# Nanobody mutations against a Vibrio HemN C-terminal domain-containing protein

The target was a HemN C-terminal domain-containing protein from Vibrio, and the binder was a nanobody.

Target sequence, numbered sequentially: MQSNLCLQLHSSLHMDSLTLLRYLTLQPMGICHFAEIQSSITDYLSHPIDKVLNTLQSSDCIHLKENRIALTDFGLDFVEMNNYT

Starting nanobody, also numbered sequentially: EVQLVESGGGLVQPGGSLRLSCAASGRIDSIFGMGWYRQAPGKGRELVAGIIIRGDITGYADSVKGRFTISRDNAKNTLYLQMNSLRPEDTAVYYCAFLELYRSGGRRGFEEYWGQGTLVTVSS

In silico complex, binder last:
């Protein structure tokens, strides 16, 4: 049984992770091109977007393929747990 | 193997409406998302609307927000795209798509599958 490492994010990147993952939930099928997410959310992050993406990828919150980023069930769990307005 | 068949395309005047349908058949139990691509003449394919199956979470490209509505019928494995207030720039071949996630052999990624497409032409 594989644990959801995404739910265990406790780093200073917590809010940036939530920002990025919430953006993905609003994209068709939870997927977008890197250029789109970079242009749309970089100004709202406290850390470099590459660092946020690497953290989310290593925690299985997202999957990367070529220039596209896809939300996962683990990432969706993180968003649902932190769903406050 | 999943097979996708689109229908509902056609010629419509600006400001008009169309409803696209996509019938899916085969094994779809690993599908994370369903959606619609479009490809205008001389341009690449772009995702315009999609549903994350878990929770039926809908998402839209900025260019279609407020005008297009995506939905599905779970009982029939059918995906719909209601297109309202159509503009000439919506002219494209529209493709139904599925998104599959995988983690086989320690490798992580995703694959997209799409059908043959249905042409939508918006012209006065």

Every structure and every change in binding described here was computed, not measured: a structure prediction model scored how well each variant's interface held together.

## F32V/G35M/E112W

The first variant changed two CDR1 residues and one in CDR3. In the starting design, the binder's F32 lay against the target's L71, T72 and D73. G35 made only slight contact with the target's M29, and E112 formed a salt bridge with the target's R68.

Modelled in complex with the target, the F32V/G35M/E112W variant was seemingly a much weaker binder, so the starting nanobody remained the working design. The model could not settle on how this variant sat, so no new contacts could be read. One likely contributor was E112W, since tryptophan has no negative charge to offer R68, but the three mutations were not separated.

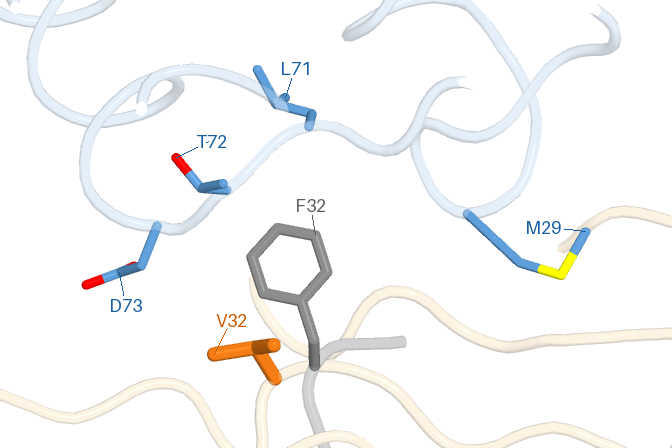
Close-up of F32V, with the old side chain in gray, the new one in orange and the target's M29, L71, T72 and D73 in blue. The close-ups each come from a single predicted structure, whose polar contacts are dashed; the text follows the consensus of the predictions, so the two can differ.

## F32L/I51V/F110Y

F32 changed again, this time to leucine. In CDR2, I51 only grazed the target's M29. In CDR3, F110 was surrounded by the target's I31, H63, K65, R68 and A70, and its backbone hydrogen-bonded to K65.

The flag on F32L/I51V/F110Y was a possible affinity loss, and a large one by prediction. The working design was unchanged. Again the model found no dependable placement for the binder. F110Y may have mattered, because it added a polar hydroxyl to a ring that sat partly among nonpolar residues.

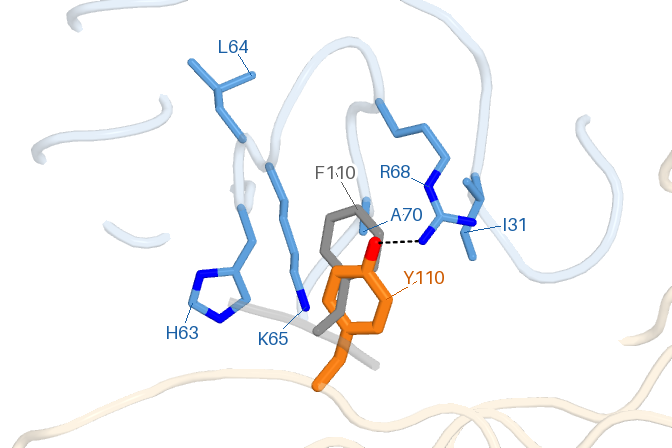
Close-up of F110Y beside the target's I31, H63, L64, K65, R68 and A70.

## R54K/L99D/G109Y

The binder's R54, in CDR2, formed salt bridges with the target's D73, D77 and E80 and rested on L76. In CDR3, L99 lay against M29, while the backbone of G109 hydrogen-bonded to H63.

With R54K/L99D/G109Y on the binder, predicted binding was far down on the working design, which stayed in place. The modelled interface was too uncertain to show what the new residues touched. R54K kept the positive charge, so L99D is an easier suspect: it put a negative charge where a nonpolar side chain had met M29. That remains an inference, as G109Y changed too.

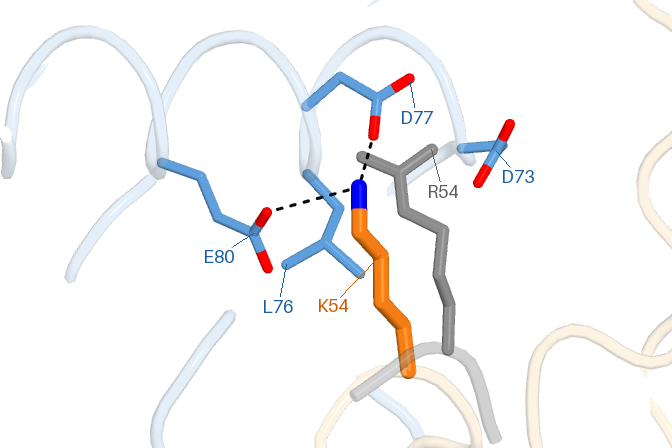
Close-up of R54K beside the target's D73, L76, D77 and E80.

## F32W/G59Y/R103N

Here F32, still against L71, T72 and D73, became a larger aromatic residue. G59, in CDR2, had slight contact with the target's L26, Q27 and P28. R103, in CDR3, formed a salt bridge with D60 and also touched F74.

Modelled with the target, the F32W/G59Y/R103N variant was seemingly a weaker binder, and the working design did not change. W32 kept its predecessor's neighbours, added L76 and hydrogen-bonded through its side chain to the backbone of L71. Y59 rested on P28, and the binder's I52 and L99 picked up T25 and I31. Against that, N103 had only faint contact with H63 and D73, and L47 lost M29. Asparagine is uncharged and could not replace the salt bridge to D60, which may have outweighed the added contacts.

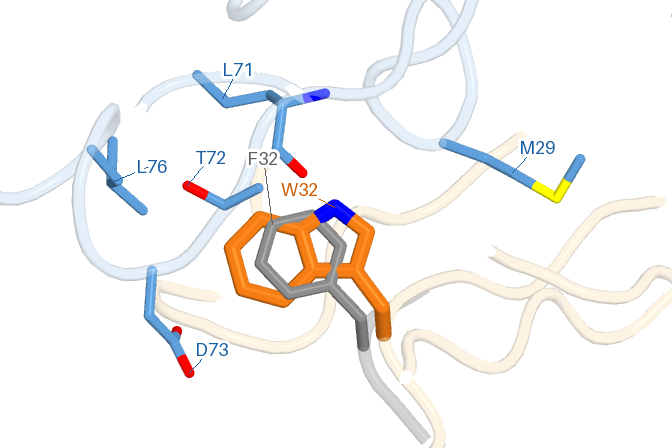
Close-up of F32W beside the target's M29, L71, T72, D73 and L76.

## M34K/R108G

M34, in CDR1, barely reached the target's M29. R108, in CDR3, lay against D60 and H63 and formed a salt bridge with D60.

The flag on M34K/R108G was a possible affinity gain, a plain one by prediction, and this variant became the new working design. K34 touched M29 as lightly as methionine had. G108 gave up the salt bridge and kept only slight contact with H63 and L64. The contacts alone do not explain the gain. R103 still paired with D60, so the second arginine may have been dispensable, but M34K came along with it and neither mutation can be credited alone.

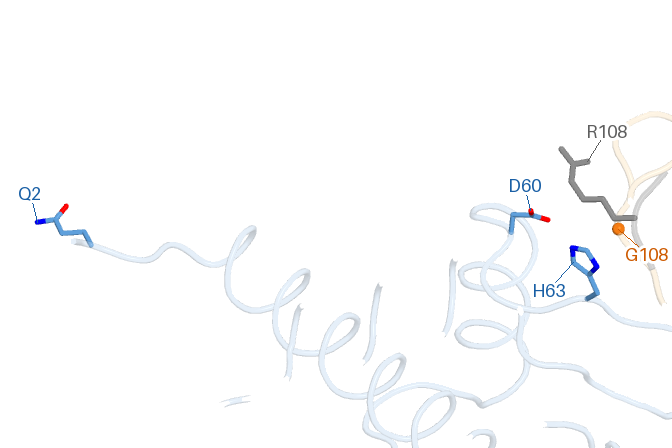
Close-up of R108G beside the target's Q2, D60 and H63.

## I52Y/Y102K

The next variant was built on M34K/R108G. In CDR2, I52 lay against the target's M29 and G30. In CDR3, Y102 hydrogen-bonded to H63 through its backbone, not its side chain.

With I52Y/Y102K on the binder, predicted binding was far down on the working design, which was kept. No trustworthy arrangement emerged from the model. Tyrosine is larger and more polar than isoleucine, and may have fitted poorly beside M29 and G30, although Y102K could equally have contributed.

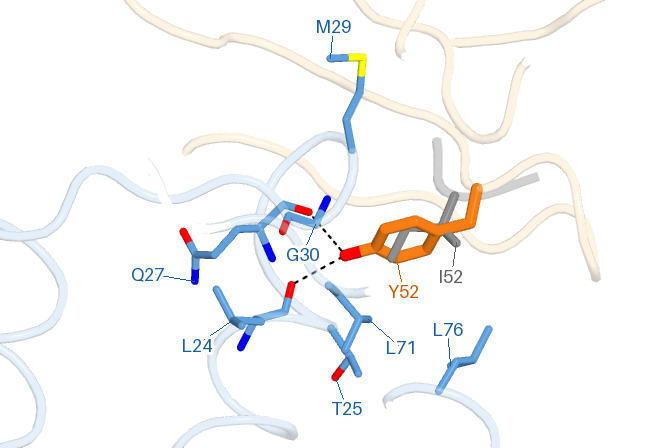
Close-up of I52Y beside the target's L24, T25, Q27, M29, G30, L71 and L76.

## F32R/K34M/G108Y

This variant gave F32 a positive charge, returned position 34 to its original methionine and placed a tyrosine at G108. F32 still touched L71, T72 and D73, while K34 and G108 had only light contacts, with M29 and with H63 and L64 respectively.

Modelled in complex, the F32R/K34M/G108Y variant was seemingly a much weaker binder, and the working design stood. R32 formed a salt bridge with D73, M34 still grazed M29, and Y108 settled on H63. I52 gained T25 and L99 gained I31. However, R54 now lay against D73 without its salt bridge there, and Y37 lost a hydrogen bond to R68. Two positively charged arginines near the same aspartate may have disfavored each other, though the other mutations could also have played a part.

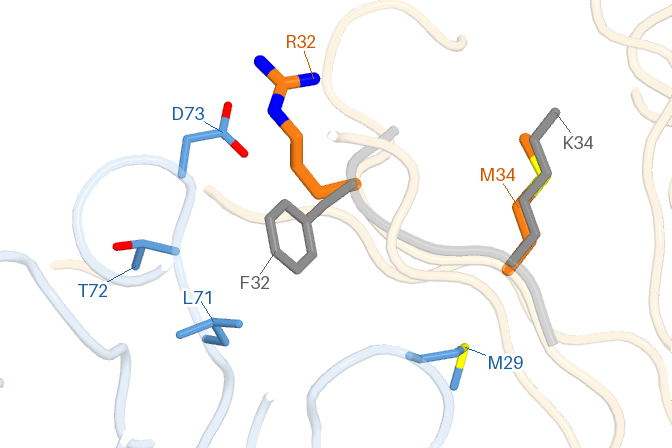
Close-up of F32R and K34M beside the target's M29, L71, T72 and D73.

## G33A/I51R/F110W

G33, in CDR1, and I51, in CDR2, each made slight contact with M29. F110 kept its broad contact with I31, H63, K65, R68 and A70, along with its backbone hydrogen bond to K65.

The flag on G33A/I51R/F110W was a possible affinity loss, a plain one by prediction, so the working design stayed. A33 now rested on M29, while R51 still only brushed it. W110 held the backbone bond and most of the old surroundings, exchanging I31 for L64. L99 gained I31, and I52 lost G30. Tryptophan's larger ring may have suited this site less well than phenylalanine, but the other two mutations blur that reading.

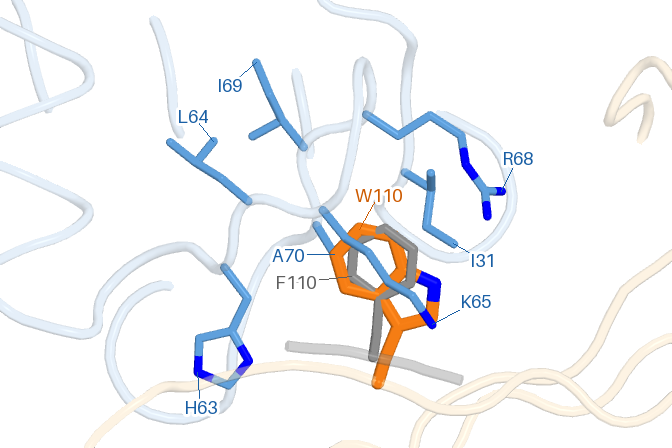
Close-up of F110W beside the target's I31, H63, L64, K65, R68, I69 and A70.

## G33R/G108S/F110M

The same glycine in CDR1 now became arginine. G108, lightly touching H63 and L64, became serine, and F110, with its wide set of neighbours, became methionine.

With G33R/G108S/F110M on the binder, predicted binding was far down on the working design, which was retained. R33 formed a salt bridge with D73, lay against M29 and hydrogen-bonded to the backbones of M29 and L71. Meanwhile, F32 lost all its target contacts. S108 barely met H63. M110 kept H63, K65, A70 and the backbone bond but lost I31 and R68, while L99 gained I31. Methionine has no aromatic ring, which may have made it a poorer neighbour for the charged R68. The new contacts of R33 did not rescue the combination.

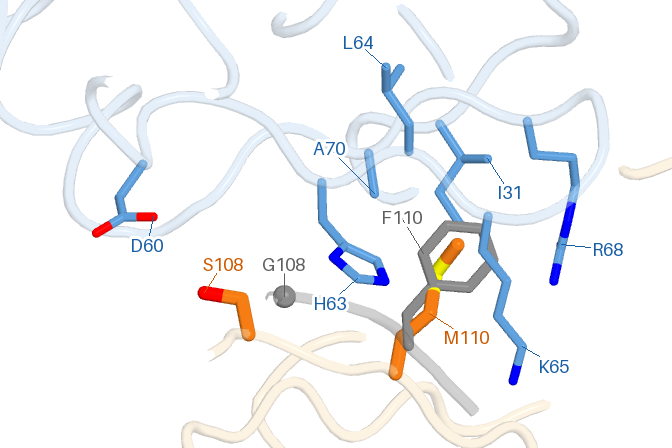
Close-up of F110M and G108S beside the target's I31, D60, H63, L64, K65, R68 and A70.

## R54T/R103K

Both mutations affected positively charged residues. R54 bridged D73, D77 and E80 and rested on L76, and R103 touched and bridged D60.

Modelled with the target, the R54T/R103K variant was seemingly a weaker binder, leaving the working design as it was. K103 reproduced the old contacts with D60. T54 stayed on L76 and hydrogen-bonded to D73, but formed no salt bridges. L99 gained I31, and Y37 lost its hydrogen bond to R68. Threonine's lack of charge beside an acidic patch offers a plausible reason for the loss, though R103K was not tested separately.

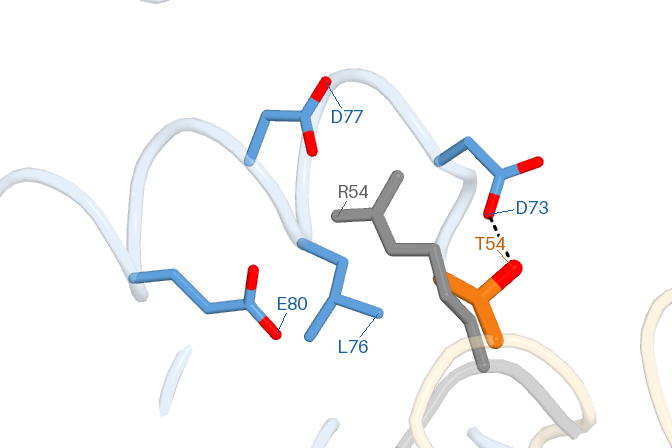
Close-up of R54T beside the target's D73, L76, D77 and E80.

## R54L/G109K/F110M

R54, with its salt bridges to D73, D77 and E80, became a nonpolar residue. G109, whose backbone hydrogen-bonded to H63, became lysine, and F110 again became methionine.

The flag on R54L/G109K/F110M was a possible affinity loss, a large one by prediction. The working design remained. The model gave no reliable view of the new interface. Leucine could not have answered the target's acidic residues with a positive charge, which may have contributed, but all three altered positions had held contacts.

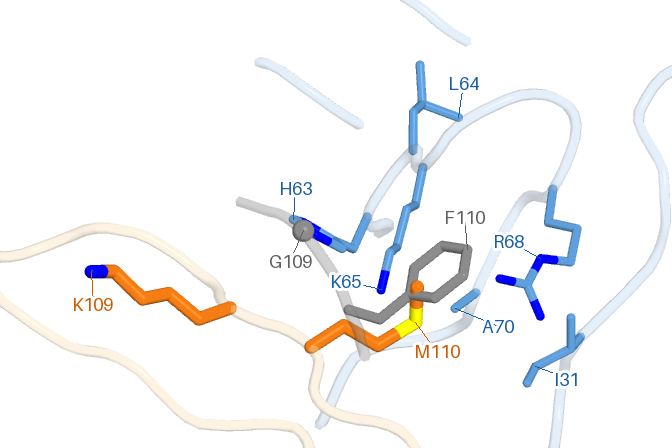
Close-up of F110M and G109K beside the target's I31, H63, L64, K65, R68 and A70.

## G59P/L101F/G109T

G59 lightly touched L26, Q27 and P28. In CDR3, L101 lay against T72, and the backbone of G109 bonded to H63.

With G59P/L101F/G109T on the binder, predicted binding was far down on the working design, so nothing was carried forward. The placement was again too uncertain to interpret. Glycine is flexible and proline is rigid, so G59P may have strained the CDR2 backbone. The two CDR3 mutations are equally open suspects.

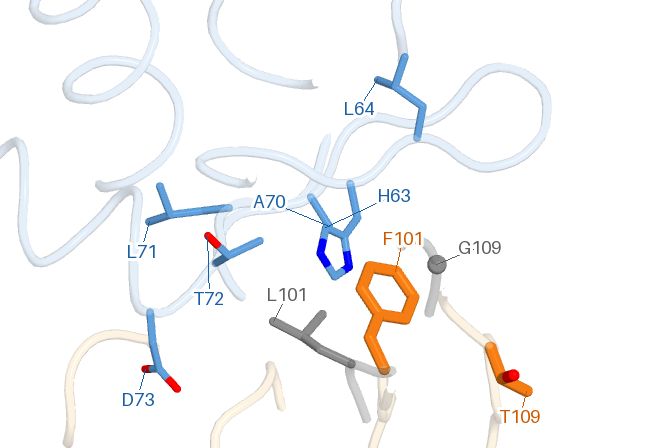
Close-up of L101F and G109T, with the variant laid onto the earlier design's pose, beside the target's H63, L64, A70, L71, T72 and D73.

## F32Y/G109A/F110Y

Two phenylalanines became tyrosines: F32, against L71, T72 and D73, and F110, in its larger patch. Between them in the list, G109 became alanine, the smallest possible step up in side-chain size.

Modelled in complex, the F32Y/G109A/F110Y variant was seemingly a weaker binder, and the working design held. Y32 kept T72 and D73 and hydrogen-bonded to the backbone of L71. A109 lost the backbone bond to H63. Y110 kept only H63 and A70, losing its backbone bond to K65 while its side chain bonded to the backbone of L71. Elsewhere, L47 gained I31 and R103 gained D73 and F74, but I52 lost G30, R54 lost its salt bridge with D73, and E111 lost its salt bridge with K65. The polar hydroxyl on Y110 may have favored this different arrangement, at the cost of established contacts.

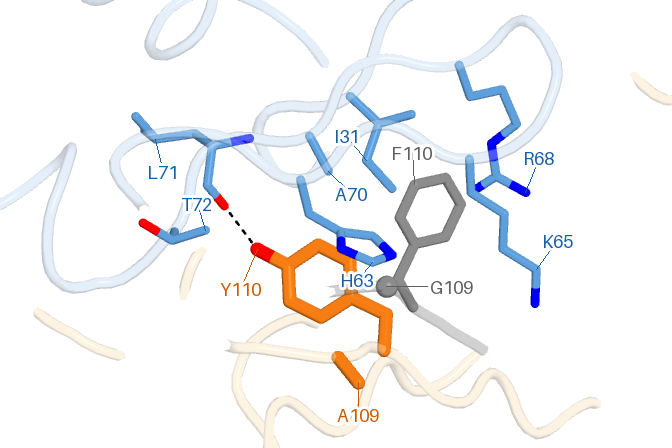
Close-up of F110Y and G109A beside the target's I31, H63, K65, R68, A70, L71 and T72.

## F32T/K34L/Y102N

F32 still lay against L71, T72 and D73, K34 grazed M29, and the backbone of Y102 bonded to H63.

The flag on F32T/K34L/Y102N was a possible affinity gain, a plain one by prediction, and the variant became the new working design. T32 had no lasting contact with the target, L34 touched M29 as lightly as before, and N102 preserved the backbone bond to H63. I52 gained T25, L99 gained I31, and R54 lay against D73 but lost its salt bridge there. F110 moved off I31. Threonine is small and polar, so it may have tolerated sitting free of the target better than phenylalanine would. The gain still belongs to the combination.

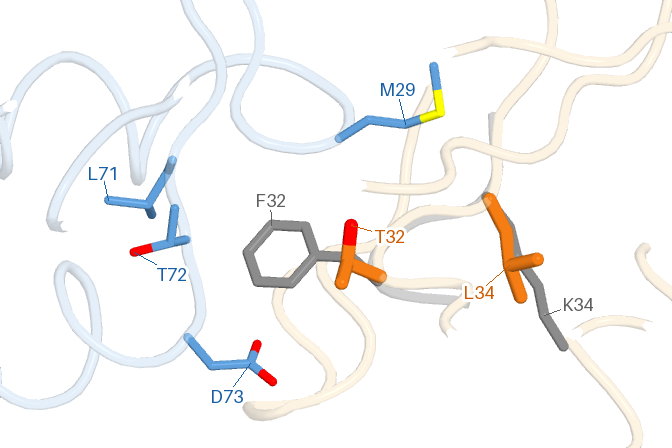
Close-up of F32T and K34L beside the target's M29, L71, T72 and D73.

## I52L/A97S

Now built on the F32T/K34L/Y102N design, this variant changed I52, which lay against T25, M29 and G30, and A97, a CDR3 residue with slight contact to M29.

With I52L/A97S on the binder, predicted binding was far down on the working design, which was kept. L52 held M29 and G30 but lost T25, and S97 touched M29 no more than alanine had. Leucine is similar in size to isoleucine but differently branched, so shape may have mattered here. The modest change in contacts does not fully account for so large a drop.

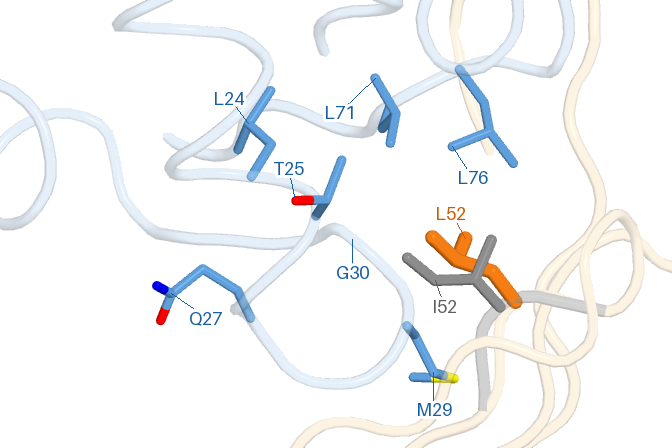
Close-up of I52L beside the target's L24, T25, Q27, M29, G30, L71 and L76.

## L34P/N102W/G108R

L34 grazed M29, and N102 bonded to H63 through its backbone. G108 now shared a backbone-to-backbone hydrogen bond with L64, and its mutation restored the original arginine.

Modelled with the target, the L34P/N102W/G108R variant was seemingly a much weaker binder, and the working design stayed. The model did not commit to a position for it. Proline's rigidity may have disturbed CDR1, but the variant does not separate that from the two CDR3 mutations.

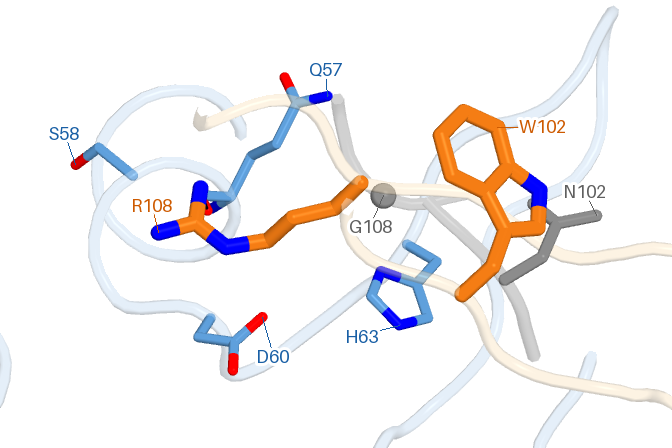
Close-up of G108R and N102W beside the target's Q57, S58, D60 and H63.

## G108S/F110Q

G108 held its backbone bond with L64. F110 lay among H63, L64, K65, R68 and A70, with its own backbone bonded to K65.

The flag on G108S/F110Q was a possible affinity loss, a large one by prediction, so the working design was unchanged. The new interface could not be resolved with any confidence. Glutamine is polar and lacks an aromatic ring, making it a doubtful substitute for F110, though G108S may have added to the harm.

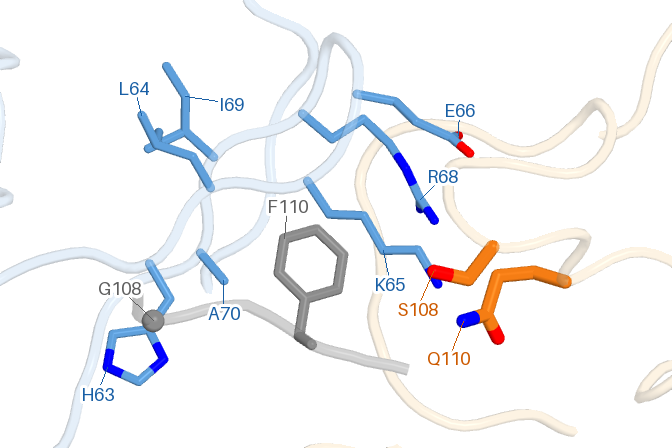
Close-up of F110Q and G108S, with the variant laid onto the earlier design's pose, beside the target's H63, L64, K65, E66, R68, I69 and A70.

## I28T/L34K/T58P

I28, in CDR1, and T58, in CDR2, had no steady contact with the target. L34 only brushed M29, and its mutation brought back lysine.

With I28T/L34K/T58P on the binder, predicted binding was plainly up on the working design, and this variant replaced it. T28 and P58 still had no steady target contact, and K34 met M29 as faintly as leucine had. The contacts therefore do not explain the improvement, nor show which mutation mattered.

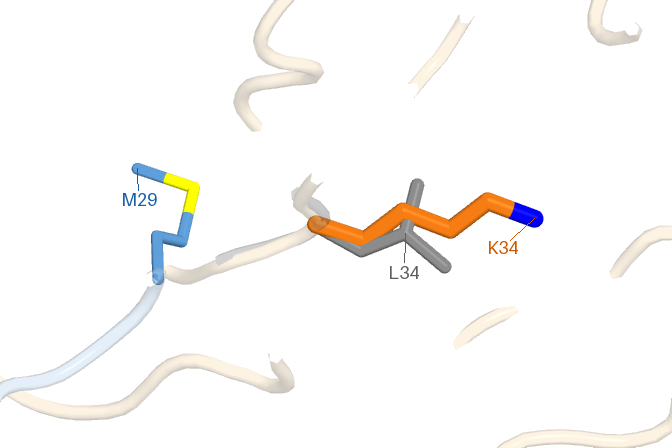
Close-up of L34K beside the target's M29.

## The final design

That last variant was the best overall, with predicted binding far better than the starting nanobody's. It differed from the start by I28T/F32T/M34K/T58P/Y102N/R108G, and its modelled interface was confident.

Final nanobody: EVQLVESGGGLVQPGGSLRLSCAASGRTDSITGKGWYRQAPGKGRELVAGIIIRGDIPGYADSVKGRFTISRDNAKNTLYLQMNSLRPEDTAVYYCAFLELNRSGGRGGFEEYWGQGTLVTVSS

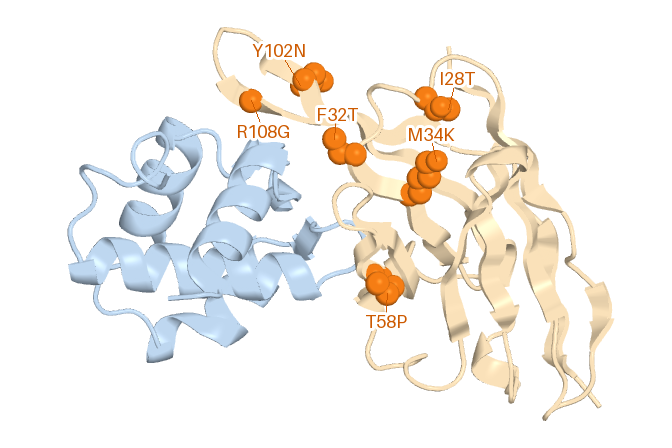
The whole final complex, with the target in pale blue, the binder in pale orange and the side chains that differ from the start as orange spheres.

## What this target wants from a binder

The predictions favored phenylalanine at position 110, where it met H63, L64, K65, R68 and A70. Tyrosine, tryptophan, methionine and glutamine all accompanied losses, so neither an aromatic ring nor greasiness alone appeared sufficient. Nearby, they favored glycine at 109, and at 108 once it was in place, where the backbones bonded to H63 and L64. Larger residues at either position are best avoided.

Charge also mattered. The target's acidic D73 and D77 favored arginine at 54, and D60 favored arginine at 103. E111 and E112 offered matching negative charges to K65 and R68. Adding more arginines near D73, at 32 or 33, did not help.

Around M29, the predictions favored nonpolar side chains: isoleucine at 52, which also reached T25 and G30, and leucine at 99, which also reached I31. Tyrosine or leucine at 52 and aspartate at 99 came with large predicted losses.

Contact was not everything. Threonine at 32 and asparagine at 102 arrived together in a favored variant, although T32 touched nothing steadily. Position 34 gave no clear preference between lysine and leucine. Because every variant combined mutations, these are leanings of the predictions, not isolated effects, and only experiments could show whether the nanobody binds.